# Side-chain substitutions in a minibinder against a DUF4891 protein

The target is a DUF4891 domain-containing protein from Bacteroides.

Target sequence: MKTLLVLFLFLLSLLSCQDTNRSGKDVSEDMEEPVDTTPKATAIFWVDKDKDYQAKKKDGPLSLRTVKARVEIDSLGKVNLLAYTKPQSQRIKSYLQYRLEEFRVKKVMLDSGFVKPGVQYVQLRYLPGKLDAHHR

Starting binder sequence: GRYRIVVAAANLDTGEIRLKEYDIDAEDYDEALSELRRRVKRDFGSNMVMMPLDVPEGMRGKIPSSFKSLEEARKTVEALGIPYPPVLYNLSDQ

All structures and outcomes described here are computed predictions, and none has been measured in an experiment.

## The approach to helix 1

What happens when the binder receives p.Ala8Ile in strand 1 and p.Asp28Asn in the loop before helix 1?

The result is a large predicted gain, and this variant becomes the parent sequence, on which further substitutions are made. Asp28 has no stable partner, whereas Asn28 hydrogen-bonds to the backbone of target Leu62. Binder Glu31 also engages target Pro61 and Leu62, and binder Asp30 meets target Trp46. Neither side chain at position 8 holds a target contact here, so any benefit from isoleucine may lie within the binder's fold. This round cannot separate the two contributions.

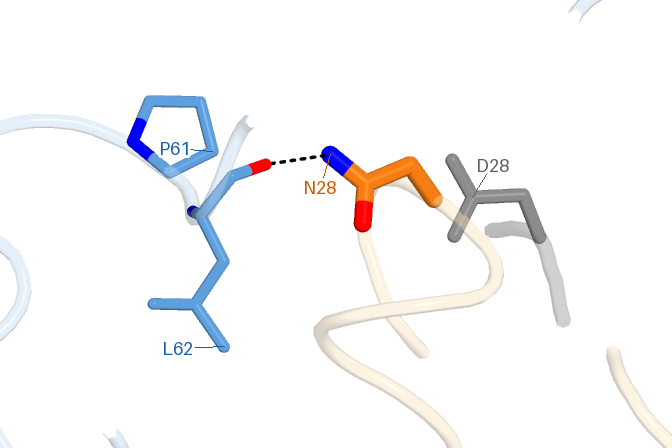
The p.Asp28Asn substitution beside target Pro61 and Leu62, with the old side chain gray, the new one orange and target residues blue. The close-ups each come from a single predicted structure, whose polar contacts are dashed; a bond that most other predictions lack is treated as absent in the text.

How does the same region respond to p.Asn28Arg with p.Asp30Gly?

The pair is predicted to diminish binding and is dropped. Arg28 gives up the hydrogen bond to target Leu62. In helix 1, Asp30 rests against target Trp46 and Leu64 and forms a salt bridge with Arg125, but glycine, lacking a side chain, only grazes Leu64. Either loss could matter, as could glycine's tendency to loosen helices.

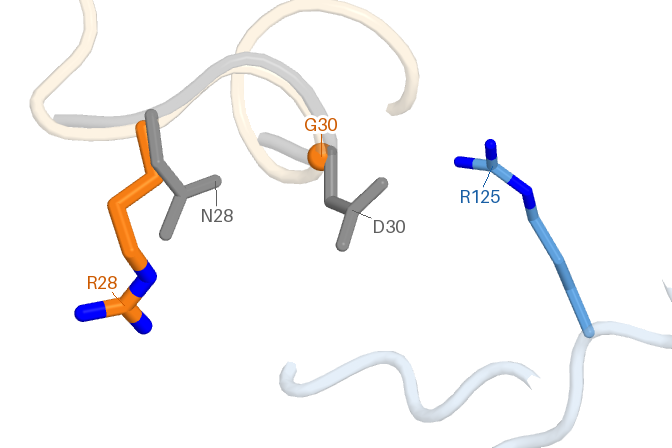
The p.Asp30Gly and p.Asn28Arg substitutions with target Arg125, the old binder overlaid on the new pose.

## Strand 4, the tail and the helices

What does p.Tyr89Phe do in the binder's strand 4?

The prediction is essentially unchanged, so the parent sequence stays. Both rings lie against target Trp46, which suggests that the tyrosine hydroxyl adds little to this contact.

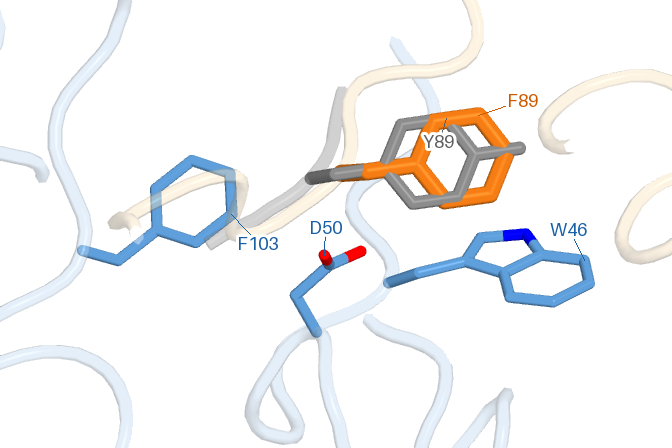
The p.Tyr89Phe substitution with target Trp46, Asp50 and Phe103.

What follows from p.Asp30Glu in helix 1 together with p.Arg74Phe in helix 2?

This variant comes out far behind in the prediction and is set aside. In the parent sequence, Arg74 hydrogen-bonds to the backbone of target Ser112 and lies along Ser112, Gly113 and Phe114. A phenylalanine side chain cannot donate that bond, while glutamate at position 30 keeps the charge but changes the reach toward target Arg125. The variant cannot be placed reliably on the target, so these explanations remain inferences.

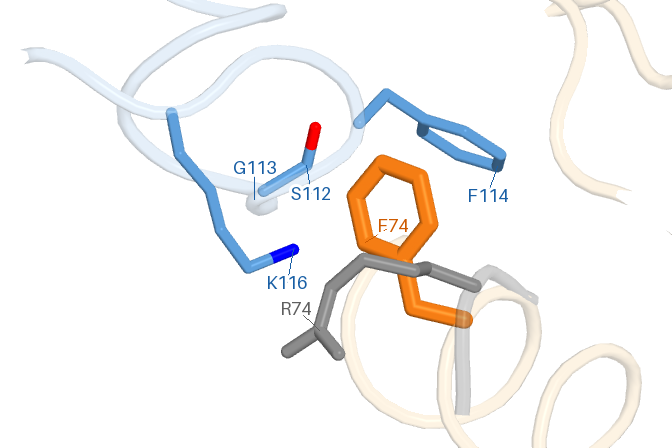
The p.Arg74Phe substitution with target Ser112, Gly113, Phe114 and Lys116, the variant overlaid on the earlier pose.

How does p.Leu91Pro, in the binder's tail loop, affect the design?

It finishes about level by the score and is not kept. Leu91 contacts target Lys106, whereas proline only brushes Lys49. The leucine contact therefore appears dispensable.

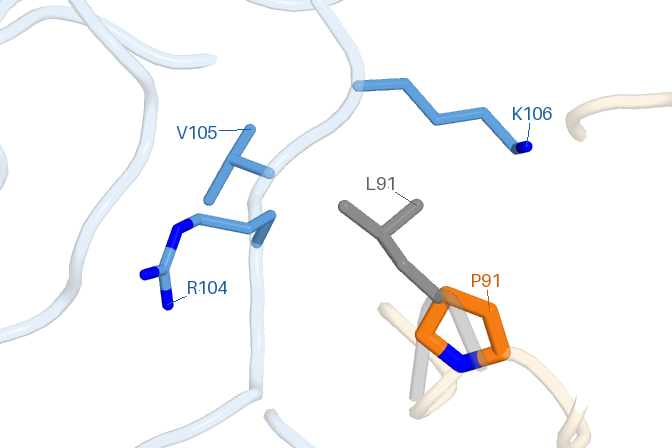
The p.Leu91Pro substitution near target Arg104, Val105 and Lys106.

What if helix 1 takes both p.Leu33Glu and p.Arg37Glu?

A large predicted loss follows, and neither is retained. Leu33 gives target Trp46 a hydrophobic partner, and Arg37 pairs with target Asp50. With two glutamates, the binder shifts: Glu33 bridges to target Arg125, Glu37 sits against Trp46, and binder Asp30 loses its hold on Trp46, Leu64 and Arg125. The new salt bridge seems a poor exchange for the original match of charged and nonpolar groups.

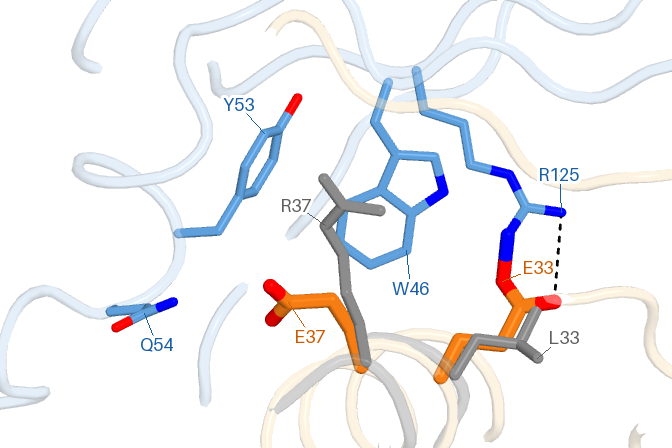
The p.Arg37Glu and p.Leu33Glu substitutions with target Trp46, Tyr53, Gln54 and Arg125, the old binder overlaid on the new pose.

Where do p.Arg38Ile in helix 1 and p.Arg74Glu in helix 2 leave the binder?

It is far inferior by the score, so the parent sequence stands. Arg38 only skims target Tyr53 and Gln54, while Arg74 is closely engaged. Glutamate at 74 might seem attractive because target Lys116 is nearby, but its side chain cannot donate the hydrogen bond to Ser112. No dependable bound arrangement emerges. Both rounds that replace Arg74 fare badly, although each includes a second substitution that could share the blame.

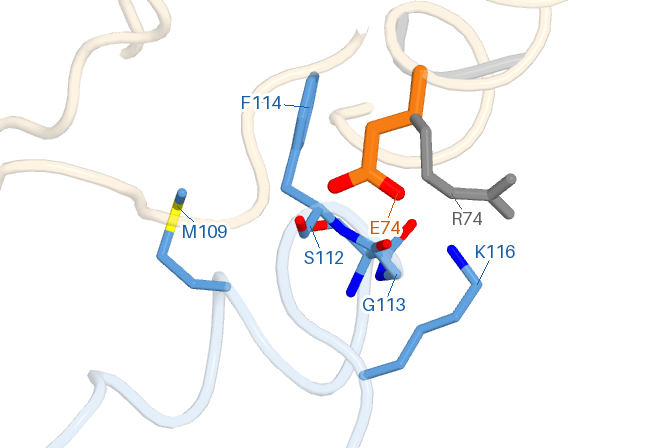
The p.Arg74Glu substitution with target Met109, Ser112, Gly113, Phe114 and Lys116, the variant overlaid on the earlier pose.

## Around target Phe114 and Trp46

What comes of pairing p.Met51Val in strand 3 with p.Tyr89Phe?

The combination is predicted to boost binding, and both substitutions enter the parent sequence. Val51 touches target Met109 and Phe114, as methionine does, and Phe89 stays on Trp46. Binder Ala73 now reaches target Phe114, and binder Pro86 reaches Val115. Since p.Tyr89Phe alone makes little difference, valine is the likelier cause. Its compact, branched shape suits a strand and may let neighbouring residues settle closer.

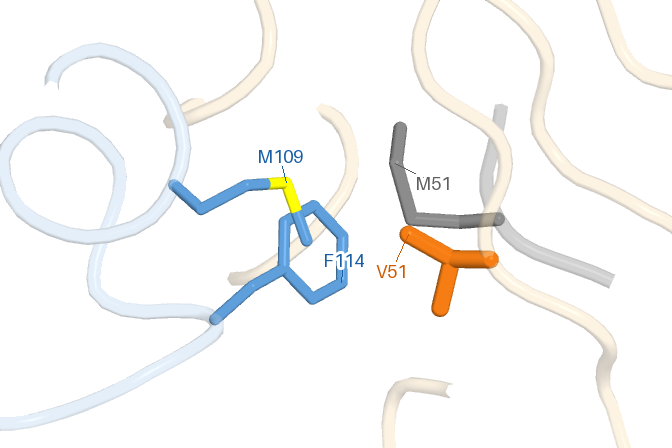
The p.Met51Val substitution against target Met109 and Phe114.

Does the picture change with p.Ile5Val in strand 1 and the reversal p.Phe89Tyr?

The prediction hardly moves, and the parent sequence keeps Ile5 and Phe89. Neither residue at position 5 has a lasting target contact, and either ring at 89 meets target Trp46. This again suggests that the hydroxyl is optional.

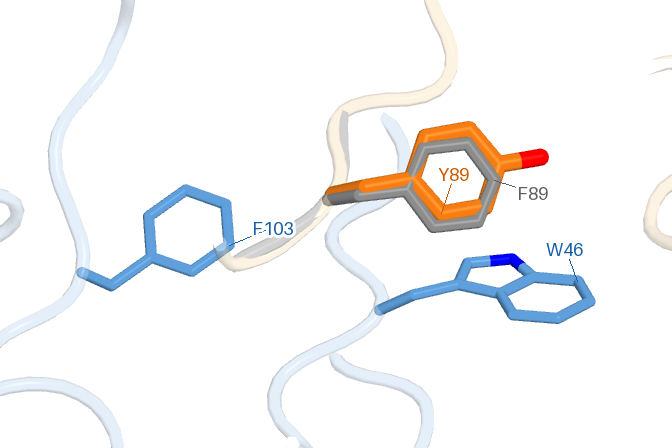
The p.Phe89Tyr substitution beside target Trp46 and Phe103.

What is the effect of p.Ser34Met in helix 1 with p.Asp93Glu in the tail?

By the score it is roughly a tie, and neither is carried forward. Met34 trades serine's hydrogen bond to the backbone of target Tyr53 for packing against Trp46, Tyr53 and Leu62. Glu93 remains beside target Asp50 but lacks aspartate's hydrogen bonds to the backbone of Asp50 and Lys51. Gains and losses may cancel, or both changes may simply be tolerated.

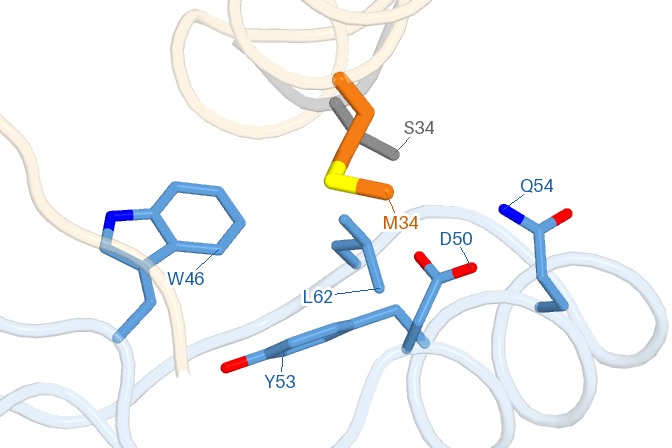
The p.Ser34Met substitution among target Trp46, Asp50, Tyr53, Gln54 and Leu62.

How do p.Asp30Phe in helix 1 and p.Leu70Arg in helix 2 fare together?

They are predicted to diminish binding sharply and are discarded. Phenylalanine cannot reproduce the salt bridge from Asp30 to target Arg125. Arginine brings a charge to the spot where Leu70 nestles against target Val108 and Phe114. Either mismatch could be responsible, but the variant's placement is too uncertain to reveal its contacts.

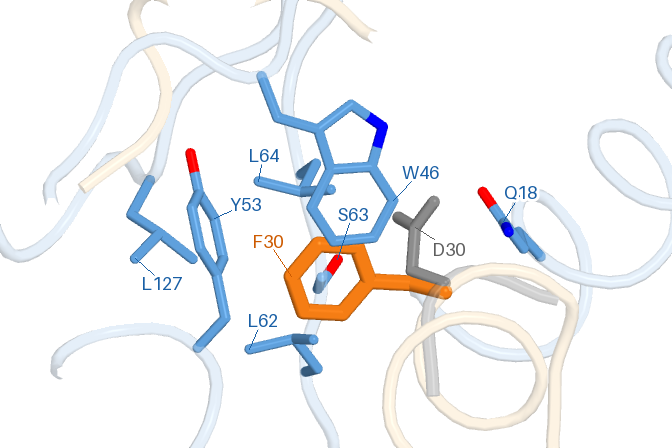
The p.Asp30Phe substitution with target residues including Trp46, Tyr53, Leu62 and Leu64, the variant overlaid on the earlier pose.

What does p.Leu70Lys do by itself?

It produces a large predicted loss, so Leu70 stays. Again no trustworthy complex is obtained, and this time a single substitution is responsible. Target Val108 and Phe114 probably need a nonpolar partner, because burying a charge against them would cost it favorable interactions with water. That reading also fits the arginine variant.

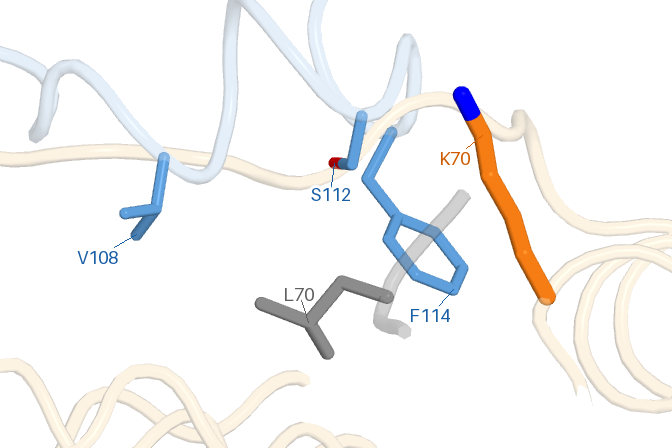
The p.Leu70Lys substitution with target Val108, Ser112 and Phe114, the variant overlaid on the earlier pose.

## Strand 4 and its flanking loops

What happens with p.Val87Phe in strand 4 and p.Ser92Asp in the tail?

The variant comes out behind in the prediction and is not adopted. Phe87 contacts target Ile44 and Trp46 just as valine does, so its bulk finds no new partner. Ser92 lies against target Glu102, whereas Asp92 meets Lys49 instead, possibly because the two acids repel. Farther away, binder Glu27, Asn28 and Glu31 lose contacts with target Pro61 or Leu62. The effects of the two substitutions cannot be told apart.

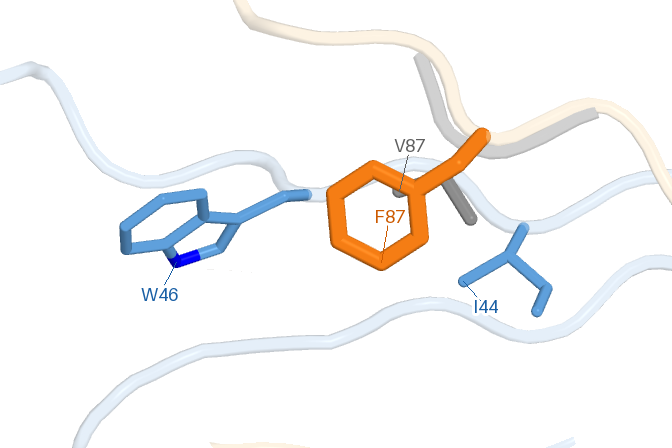
The p.Val87Phe substitution against target Ile44 and Trp46.

How does the tail respond to p.Asp93Asn?

The design falls far behind in the prediction, and Asp93 is retained. Although close to the like-charged target Asp50, aspartate touches Lys49 and hydrogen-bonds to the backbone of Asp50 and Lys51. Asn93 merely grazes target Lys106, the binder shifts, and the salt bridge from binder Asp30 to target Arg125 disappears. Given that glutamate is tolerated in an earlier pair, negative charge here may matter more than the exact hydrogen bonds.

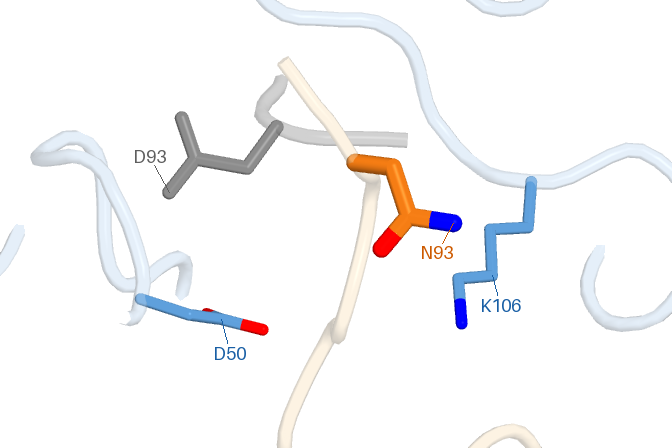
The p.Asp93Asn substitution with target Asp50 and Lys106, the old binder overlaid on the new pose.

What does p.Pro85Thr bring to the loop before strand 4?

This variant is superior by the score and becomes the parent sequence. Pro85 contacts target Phe8 in the preceding parent, whereas Thr85 lies against Ala43 and Ile44, on the target strand that pairs with the binder. Elsewhere, binder Glu31 and Glu78 gain salt bridges to target Lys57 and Lys116 respectively, and binder Tyr84 hydrogen-bonds to Lys116, though some packing is lost. Threonine favors extended backbones and may ease the loop into the strand pairing.

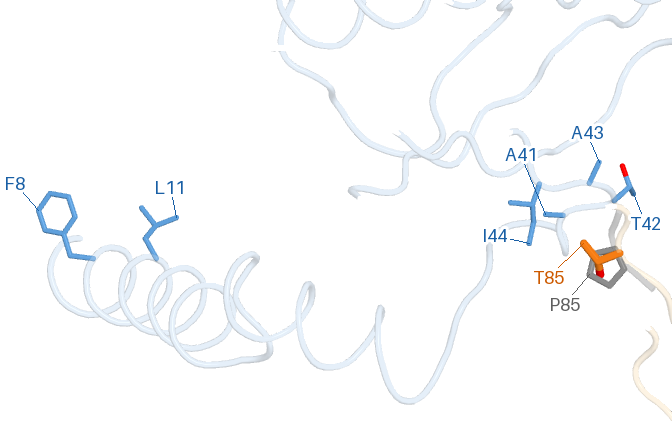
The p.Pro85Thr substitution with target Phe8, Leu11 and Ala41 through Ile44.

What about p.Pro83Trp in the same loop?

There is no clear predicted change, and Pro83 remains. Tryptophan rests against target Lys40, which proline scarcely reaches, but binder Leu70 and Arg74 lose packing with target Val108 and Ser112 respectively. Extra contact at the rim appears to offer no net benefit here.

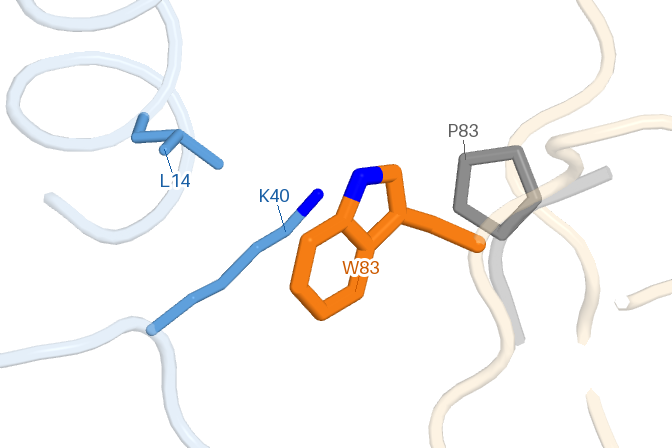
The p.Pro83Trp substitution near target Leu14 and Lys40.

How does this loop take p.Thr85His with p.Pro86Ala?

The outcome is a predicted loss, leaving the parent sequence in place. His85 keeps contact with target Ile44 but not Ala43. Ala86 preserves the backbone hydrogen bond to target Ile44 and adds one to Thr42, yet loses proline's packing against Met109, Phe114 and Val115. The salt bridge from binder Glu31 to target Lys57 also goes. Lost nonpolar contact may outweigh the added bond, although histidine could contribute too.

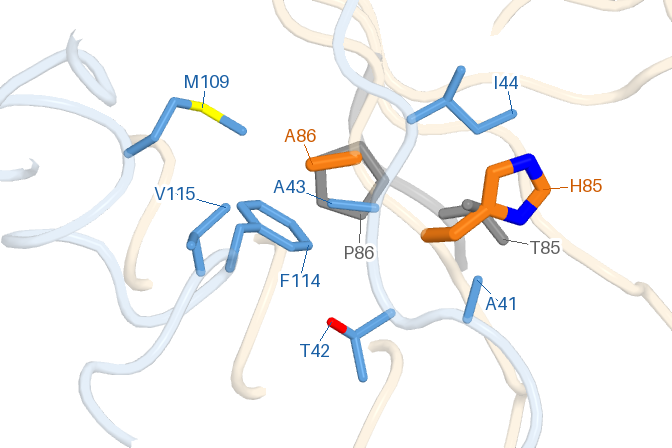
The p.Pro86Ala and p.Thr85His substitutions with target Ala41 through Ile44, Met109, Phe114 and Val115.

## The whole interface

The best design in the series carries p.Ala8Ile, p.Asp28Asn, p.Met51Val, p.Pro85Thr and p.Tyr89Phe. It comes out far ahead of the start in the prediction, and its interface is modelled with confidence.

Final binder sequence: GRYRIVVIAANLDTGEIRLKEYDIDAENYDEALSELRRRVKRDFGSNMVMVPLDVPEGMRGKIPSSFKSLEEARKTVEALGIPYTPVLFNLSDQ

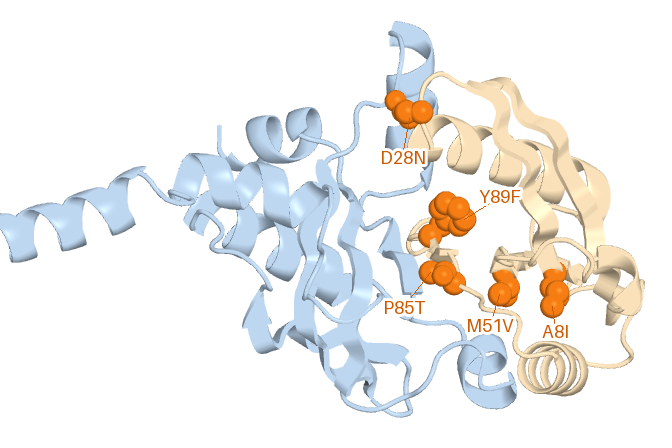
The final complex, with the target pale blue, the binder pale orange and side chains that differ from the start as orange spheres.

The predictions favor a binder that pairs its backbone with target Ile44 and Trp46 through Pro86, Leu88 and Asn90. Threonine at 85 and proline at 86 suit the approach to this strand, and either phenylalanine or tyrosine serves at 89.

Around target Val108, Met109 and Phe114, they favor nonpolar binder side chains, notably Leu70 and a compact Val51, with Arg74 bonding to the backbone of target Ser112. Along helix 1, the preferred pattern has binder Asp30 facing target Arg125, Leu33 covering Trp46 and Arg37 facing Asp50. Binder Ile8 and Asn28 are favored as a pair, and position 93 appears to need an acid.

The predictions argue against a positive charge at binder position 70 or a neutral amide at 93. On the less direct evidence of paired substitutions, they also discourage replacing Asp30 or Arg74, making both 33 and 37 acidic, combining Phe87 with Asp92, or combining His85 with Ala86.